Biochemist: The target is a TetR family transcriptional regulator from Actinomycetes, possibly just one domain: MYAAYGNKEQLFRKALDRYGEGPAGYLPEAVRKPTARAVAEHLLRGAVLATTLPGRPAGCLSVQGALATGQSGEAAHKLLVEWRKQGEQRVRERFQAALDEGDLPPGTDPAALARYLFTVAYGVAVQAASGVPRERLQETVEIALRAWPA

The starting design is a 74-residue minibinder: MSRKEEIEEQLDIITDSIIFAFIAYQIVNSRIASVSSDDPEERARLIRARERIDEALDILQDIVDELEEAEREQ

Structure prediction before any mutation:
């Protein structure tokens, strides 16, 4: 049975889903790109834009929320981590499809590649929240993209 | 800005607010669970704070419901 507490959890999940699918979200558009490289480009460049949008708090609420809720807000922390893992899983699945189609080098590990991209994107979010301007974060992302396989 | 774009922007703002309020709710709730039985005044204050955050979440949910209905009409 879900009490009033469960209703607020549902509201929170719905809010997170809208956050990730709204104008500040970059994941849905990225996974629709026709090549794995285009997915990576859109995801990383999109992360810079989304975390530095004028008129919104800098950074990413899912990253900052998970950091802020460690010991003190375990239920919210768990939901935020779960939500982020779902996003990473979508990218992992997209890269698996690219590997199956021959768009990535044989032997590529889709899980590791997705983790690499999200590690960079999370770092961008942390830096943006600390006041690092968009131009500097664009430079970081372009360095990361030069390391892209193939 | 069109009416649809206006509603979408409002939903984005309210959505951000819900995320922050829920996080605050959970932090206070976790503190209530950890406060020693030898400080009942602190526990009572935290319970009152949680109630106010809960009321704010109810209001935000009502606003989301209204905006979503308006969005469907566009």
């Amino acid at each position: 049975m879900y009490a009033a507490y469960g209703n607020k959890e549902q509201l929170f999940r719905k809010a997170l889903d809208r956050y990730g699918e709204g104008p500040a979200g970059y994941l849905p558009e990225a996974v629709r790109k026709p090549t794995a490289r285009a997915v990576a480009e859109h995801l990383l460049r999109g992360a810079v834009l989304a975390t530095t949008l004028p008129g919104r708090p800098a950074g990413c609420l899912s990253v900052q929320g998970a950091l802020a809720t460690g010991q003190s807000g375990e239920a919210a922390h768990k939901l935020l981590v779960e939500w982020r893992k779902q996003g990473e899983q979508r990218v992992r699945e997209r890269f698996q499809a690219a590997l199956d189609e021959g768009d990535l080098p044989p032997g590529t590990d889709p899980a590791a590649l997705a983790r690499y991209l999200f590690t960079v994107a999370y770092g961008v979010a942390v830096q943006a929240a600390s006041g690092v301007p968009r131009e500097r974060l664009q430079e970081t992302v372009e360095i990361a993209l030069r390391a892209w396989p193939a | 800005m069109s009416r649809k774009e206006e509603i979408e922007e409002q939903l984005d703002i309210i959505t951000d607010s819900i995320i922050f309020a829920f996080i605050a709710y959970q932090i206070v709730n976790s503190r209530i669970a950890s406060v020693s039985s030898d400080d009942p005044e602190e526990r009572a204050r935290l319970i009152r704070a949680r109630e106010r955050i809960d009321e704010a979440l109810d209001i935000l949910q009502d606003i989301v419901d209204e905006l979503e209905e308006a969005e469907r009409e566009q």

Where do they meet?

Structural biologist: The binder's first helix lies across a largely helical target surface that includes F12, L16, Y19 and L61. Its second helix brings acidic side chains to the target's K8 and K14. Every structure and binding effect here is a prediction from modelling, not a measurement.

Biochemist: How does the binder mutant L11V/E68Q rank against the start?

Structural biologist: Below it, in predicted binding. Binder L11 rests against target R18, and binder E68 forms a salt bridge with target K14. Shortening one or neutralizing the other could weaken that edge, but the mutant has no reliable pose to examine.

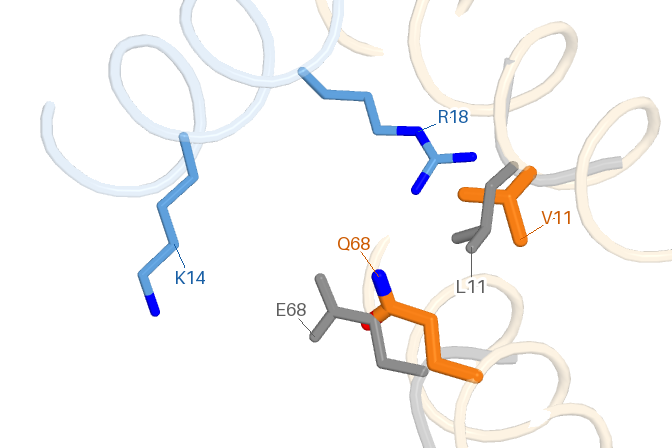
L11V/E68Q near target K14 and R18, with old side chains gray, new ones orange and target residues blue. These views use one predicted model apiece and draw its polar contacts as dashes; a bond that most other predictions lack is treated as absent in the text.

Biochemist: Does binding rise with D16M?

Structural biologist: No, it is predicted to stay flat. Methionine gives up the salt bridge to target R56, keeps contact with target L61 and adds target Y19. Nonpolar contact seems to offset the lost charge pair.

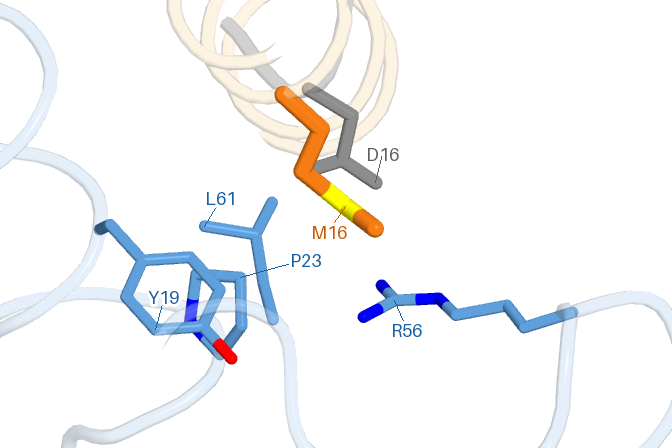
D16M with target Y19, P23, R56 and L61.

Biochemist: Would binding suffer with I18F/Q26N?

Structural biologist: Yes, it is expected to. Binder I18 sits against target L11 and A15, while binder Q26 hydrogen-bonds to target Y5. Phenylalanine may crowd its site, or asparagine may fall short, but the mutant's placement is too uncertain to tell.

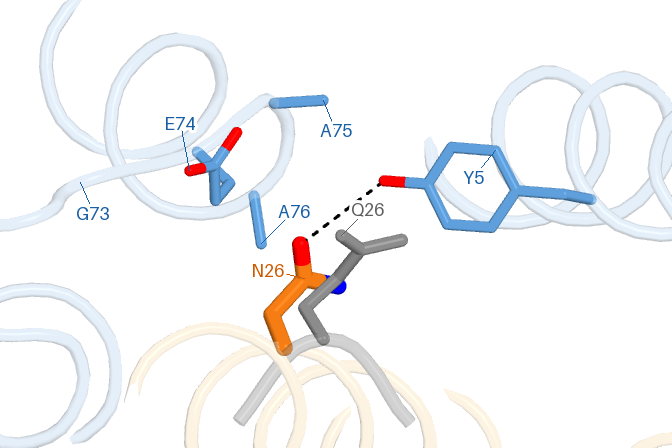
Q26N with target Y5 and G73 through A76.

Biochemist: Where does Q26S/Q61E rank?

Structural biologist: Above the start in the prediction, making it the best design so far. Serine trades glutamine's hydrogen bond to target Y5 for one to the backbone of target A76. Binder E61 touches target L11 as glutamine does, and binder S30 loses its backbone bond to target S72. A small hydroxyl may suit position 26, though either mutation could be responsible.

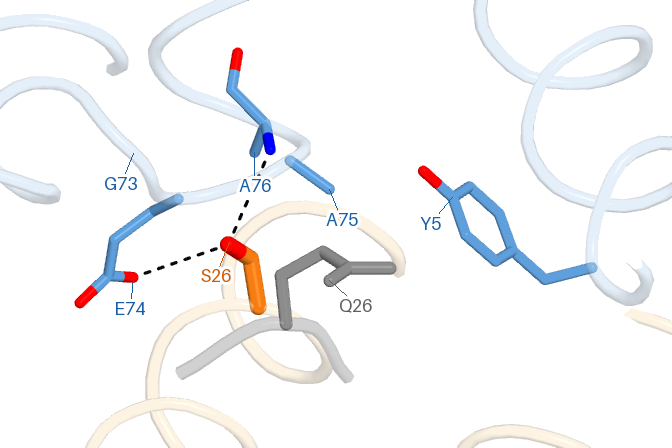
Q26S with target Y5 and G73 through A76.

Biochemist: Does E61Y raise binding from there?

Structural biologist: No, predicted binding falls. Glutamate on the second helix lies against target L11, whereas tyrosine yields no dependable pose. The ring may be too bulky for a spot that accepts both glutamine and glutamate.

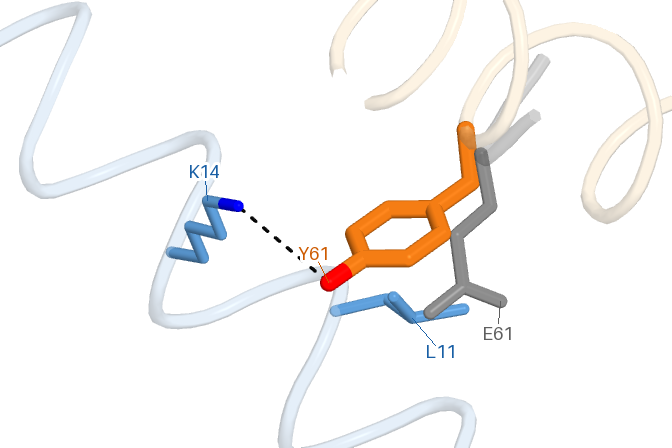
E61Y with target L11 and K14.

Biochemist: Would F22Y/S26W/E61Y/E71W hurt binding?

Structural biologist: Yes, severely, by prediction. It alters binder F22, nestled by target F12 and L79, and removes both binder S26's backbone bond and binder E71's salt bridge to target R18. E61Y is already unfavorable alone, and with no trustworthy pose I can't apportion the rest.

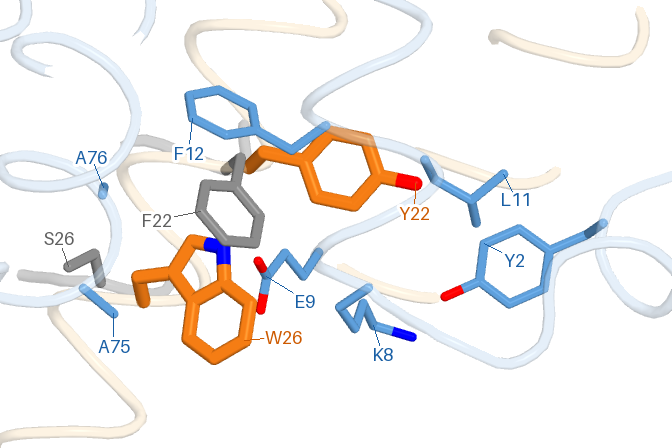
F22Y and S26W with target K8, E9, F12, A75 and A76.

Biochemist: How does S30D compare with the best design so far?

Structural biologist: It ranks higher in modelled binding and is carried forward. Serine only grazes target E74, while aspartate hydrogen-bonds to the backbone of target G73 and E74. A carboxylate suits exposed backbone NH groups where a helix begins, which apparently outweighs repulsion from that glutamate's side chain.

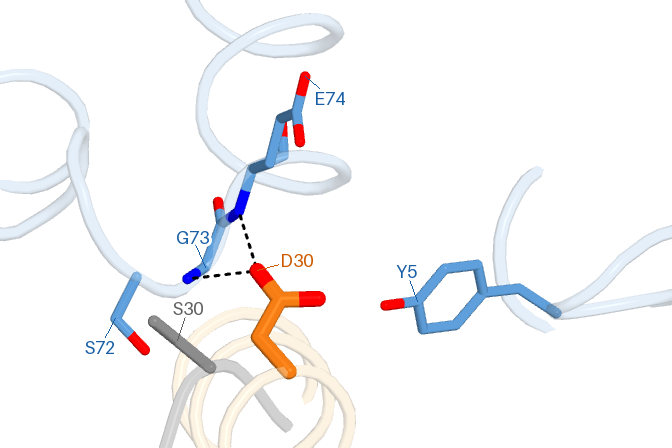
S30D with target S72, G73 and E74.

Biochemist: Is there a gain from F20Y?

Structural biologist: No, the prediction is about the same. Either ring leans on target L61, and the hydroxyl finds no partner. Binder Y25 picks up a backbone bond to target A4, without evident benefit.

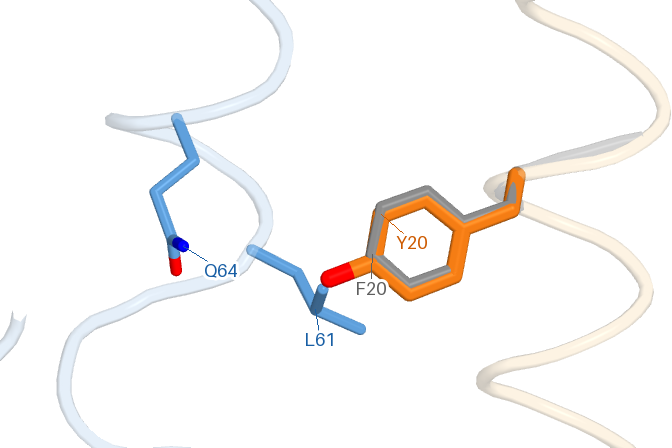
F20Y with target L61 and Q64.

Biochemist: Would binding suffer from F22Y alone?

Structural biologist: No, it is expected to hold steady. Tyrosine keeps phenylalanine's contacts with target Y5, K8, E9, F12, A76 and L79, so this pocket seems to tolerate a hydroxyl. Phenylalanine stays.

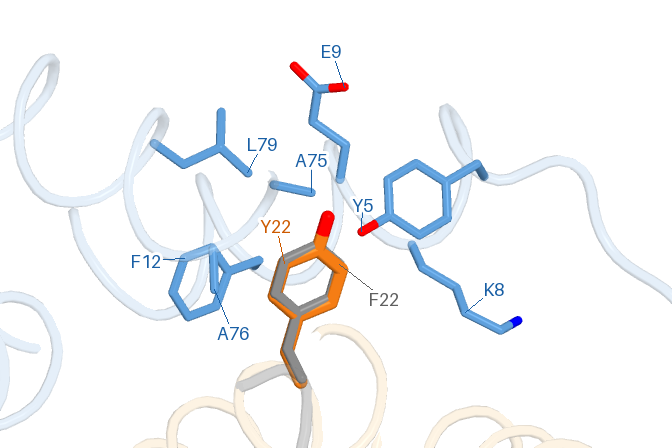
F22Y with target Y5, K8, E9, F12, A76 and L79.

Biochemist: Where does I18Y/I19V/F22L/E71W fall?

Structural biologist: Far below the best design so far, as modelled. Binder Y18 loses target L11, valine loses target L16 and Y19, and leucine retains only target K8 and F12. Tryptophan forfeits the salt bridge to target R18. An underfilled hydrophobic center is a plausible cause, though no mutation is isolated.

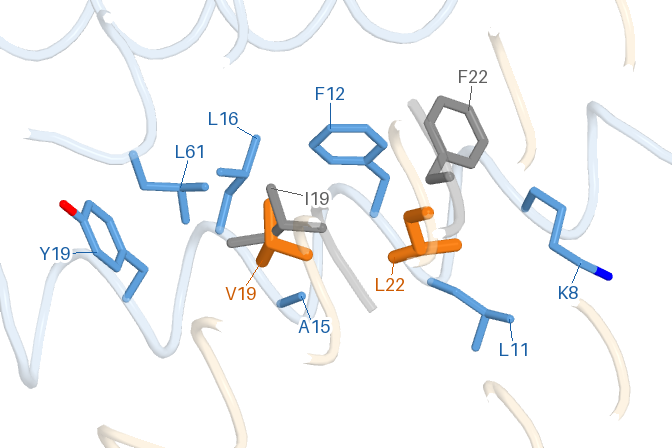
F22L and I19V with target K8, F12, A15, L16, Y19 and L61.

Biochemist: Does E8D increase binding?

Structural biologist: No, computed binding stays level. Aspartate forms a salt bridge with target R18, which glutamate only brushes, but binder D65 loses its bridge to target K14. The changes may cancel.

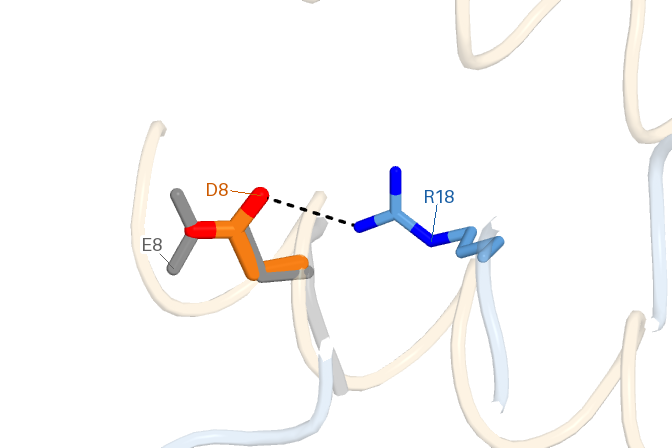
E8D with target R18.

Biochemist: Would V64M cost any binding?

Structural biologist: No, predicted binding actually improves, and this becomes the best design so far. Valine on the second helix scarcely reaches target K14. The longer methionine lies against it, probably using the lysine's nonpolar stem, and binder E68 gains a salt bridge to target R18.

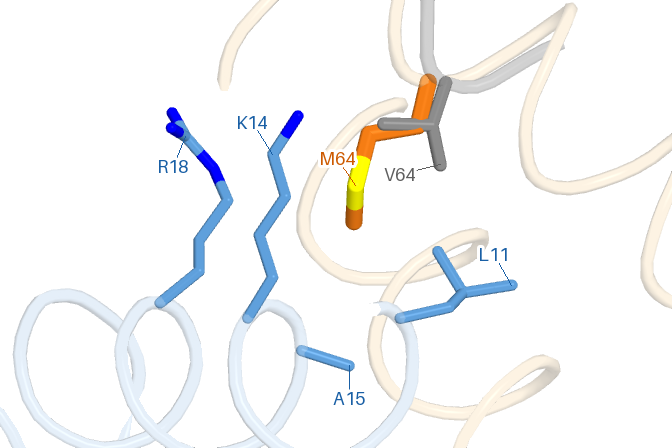
V64M with target L11, K14, A15 and R18.

Biochemist: How does I27G rank?

Structural biologist: Lower, in the prediction. Isoleucine covers the target loop at S72 and G73, and glycine leaves almost no contact there. Glycine may also destabilize the binder's helix.

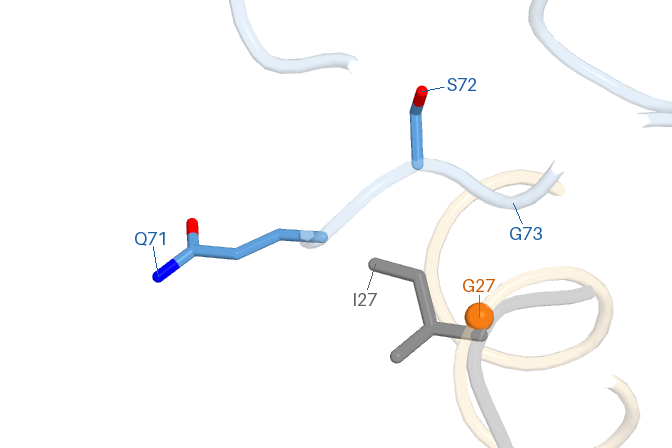
I27G with target Q71, S72 and G73.

Biochemist: Does binding go up with E8L/D16M/I19M/F20A?

Structural biologist: Yes, it is predicted to rise, and all four are carried forward. Binder M16 lies against target Y19, P23 and R56, giving up aspartate's salt bridge, while binder E9 now pairs with that arginine. Binder M19 keeps isoleucine's contacts with target F12, L16, Y19 and L61 but loses target A15. Leucine merely skims target R18, as alanine does target L61. Flexible methionines may fit this patch better, but D16M alone is neutral in the starting design, and no single mutation can take the credit.

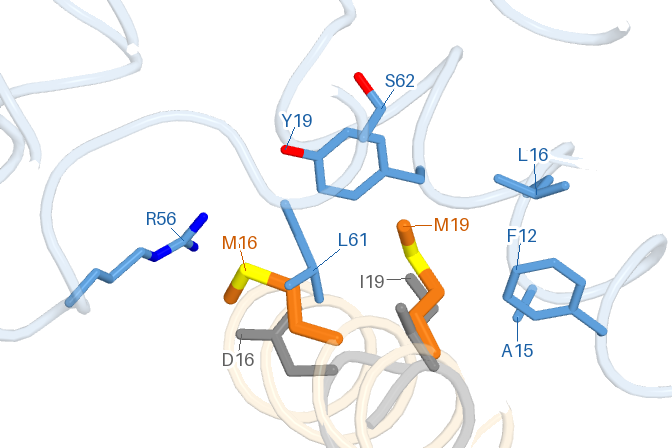
I19M and D16M with target F12, A15, L16, Y19, R56 and L61.

Biochemist: Would E71D weaken binding?

Structural biologist: No, it should hold steady, by prediction. The shorter aspartate loses the salt bridge to target R18, so that pair looks dispensable, perhaps because binder E68 also engages the arginine. Glutamate stays.

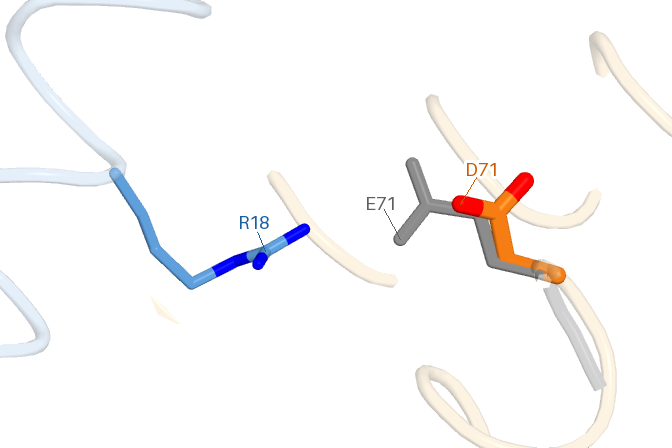
E71D with target R18.

Biochemist: Where does T15A/M19I/I27T/D65N stand?

Structural biologist: Below the best design so far in computed binding. Alanine loses target Y19, although isoleucine regains target A15. Threonine swaps packing on target T69, S72 and G73 for backbone hydrogen bonds, and asparagine reduces the salt bridge with target K14 to a hydrogen bond. Binder E9 also loses target R56. Any of these losses could contribute.

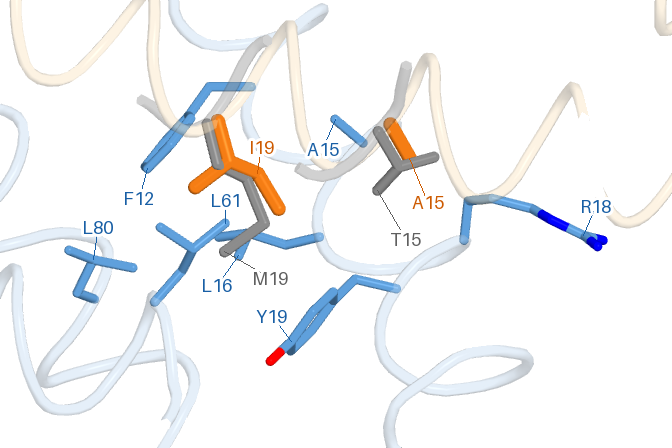
M19I and T15A with target F12, A15, L16, R18, Y19 and L61.

Biochemist: Does I23Y/S26T/M64A/E68R strengthen binding?

Structural biologist: No, predicted binding drops sharply. Tyrosine leaves target L80 for target G73 and A76. Threonine still fits against the target but lacks serine's hydrogen bonds, which in the best design so far reach target Y5 and the backbone of G73, A75 and A76. Alanine loses target K14, and arginine abandons the salt bridges to target K14 and R18. Several anchors go together, so their separate costs are unclear.

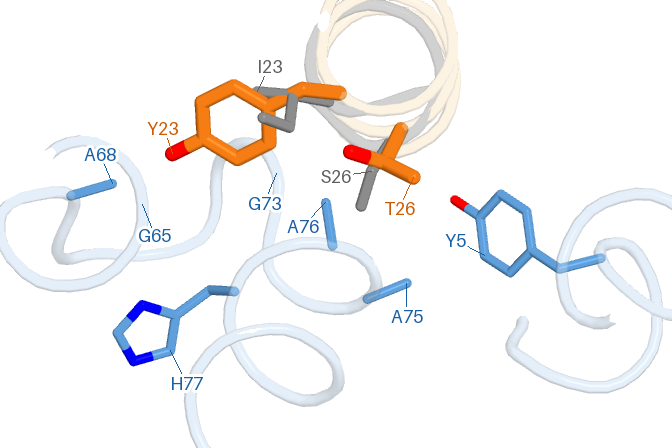
S26T and I23Y with target Y5, G65, A68, G73, A75 and A76.

Biochemist: Would binding suffer with Y25W/E68R?

Structural biologist: Yes, the prediction is weaker binding. Tryptophan touches target Y5 and K8 just as tyrosine does, while arginine replaces glutamate's salt bridges with a positive charge near target R18. Repulsion is the likelier explanation, though binder I23 and I27 also lose contacts and tryptophan could play a part.

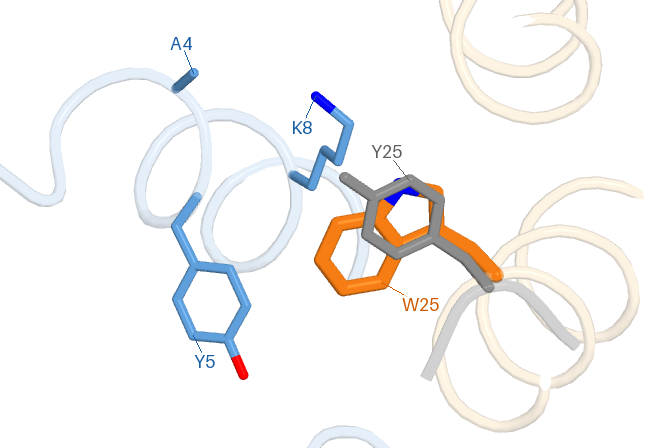
Y25W with target A4, Y5 and K8.

Biochemist: Which design comes out best overall?

Structural biologist: The one carrying E8L/D16M/I19M/F20A/Q26S/S30D/Q61E/V64M. It is predicted to bind far better than the start, with a confidently modelled interface. Its sequence is: MSRKEEILEQLDIITMSIMAAFIAYSIVNDRIASVSSDDPEERARLIRARERIDEALDILEDIMDELEEAEREQ

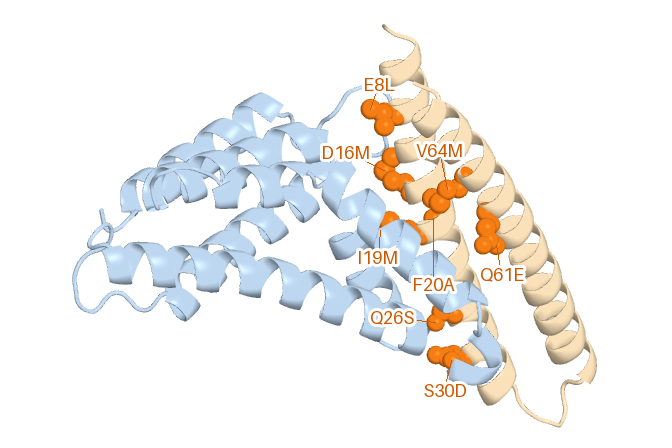
The final complex, with the target pale blue, the binder pale orange and side chains that differ from the start as orange spheres.

Biochemist: So what does this target want from a binder?

Structural biologist: The predictions favor a well-filled hydrophobic center on the first helix: methionine at binder position 19 against target F12, L16, Y19 and L61, an aromatic ring at 22, and isoleucines at 18 and 23. Methionine fits at 16, while 20 needs no ring. Near target S72 through A76, they favor serine at binder position 26, isoleucine at 27 and aspartate at 30, combining backbone hydrogen bonds with cover for the loop. On the second helix, they favor methionine at 64, with acidic residues at 54, 65 and 68 facing target K8, K14 and R18.

The support is clearest for binder I27, D30 and M64, where single mutations isolate the effect. Avoid glycine at binder position 27 and tyrosine at 61. On evidence from combined mutations only, be wary of shrinking 19 or 22, enlarging 18, 23 or 26, or placing a positive charge at 68.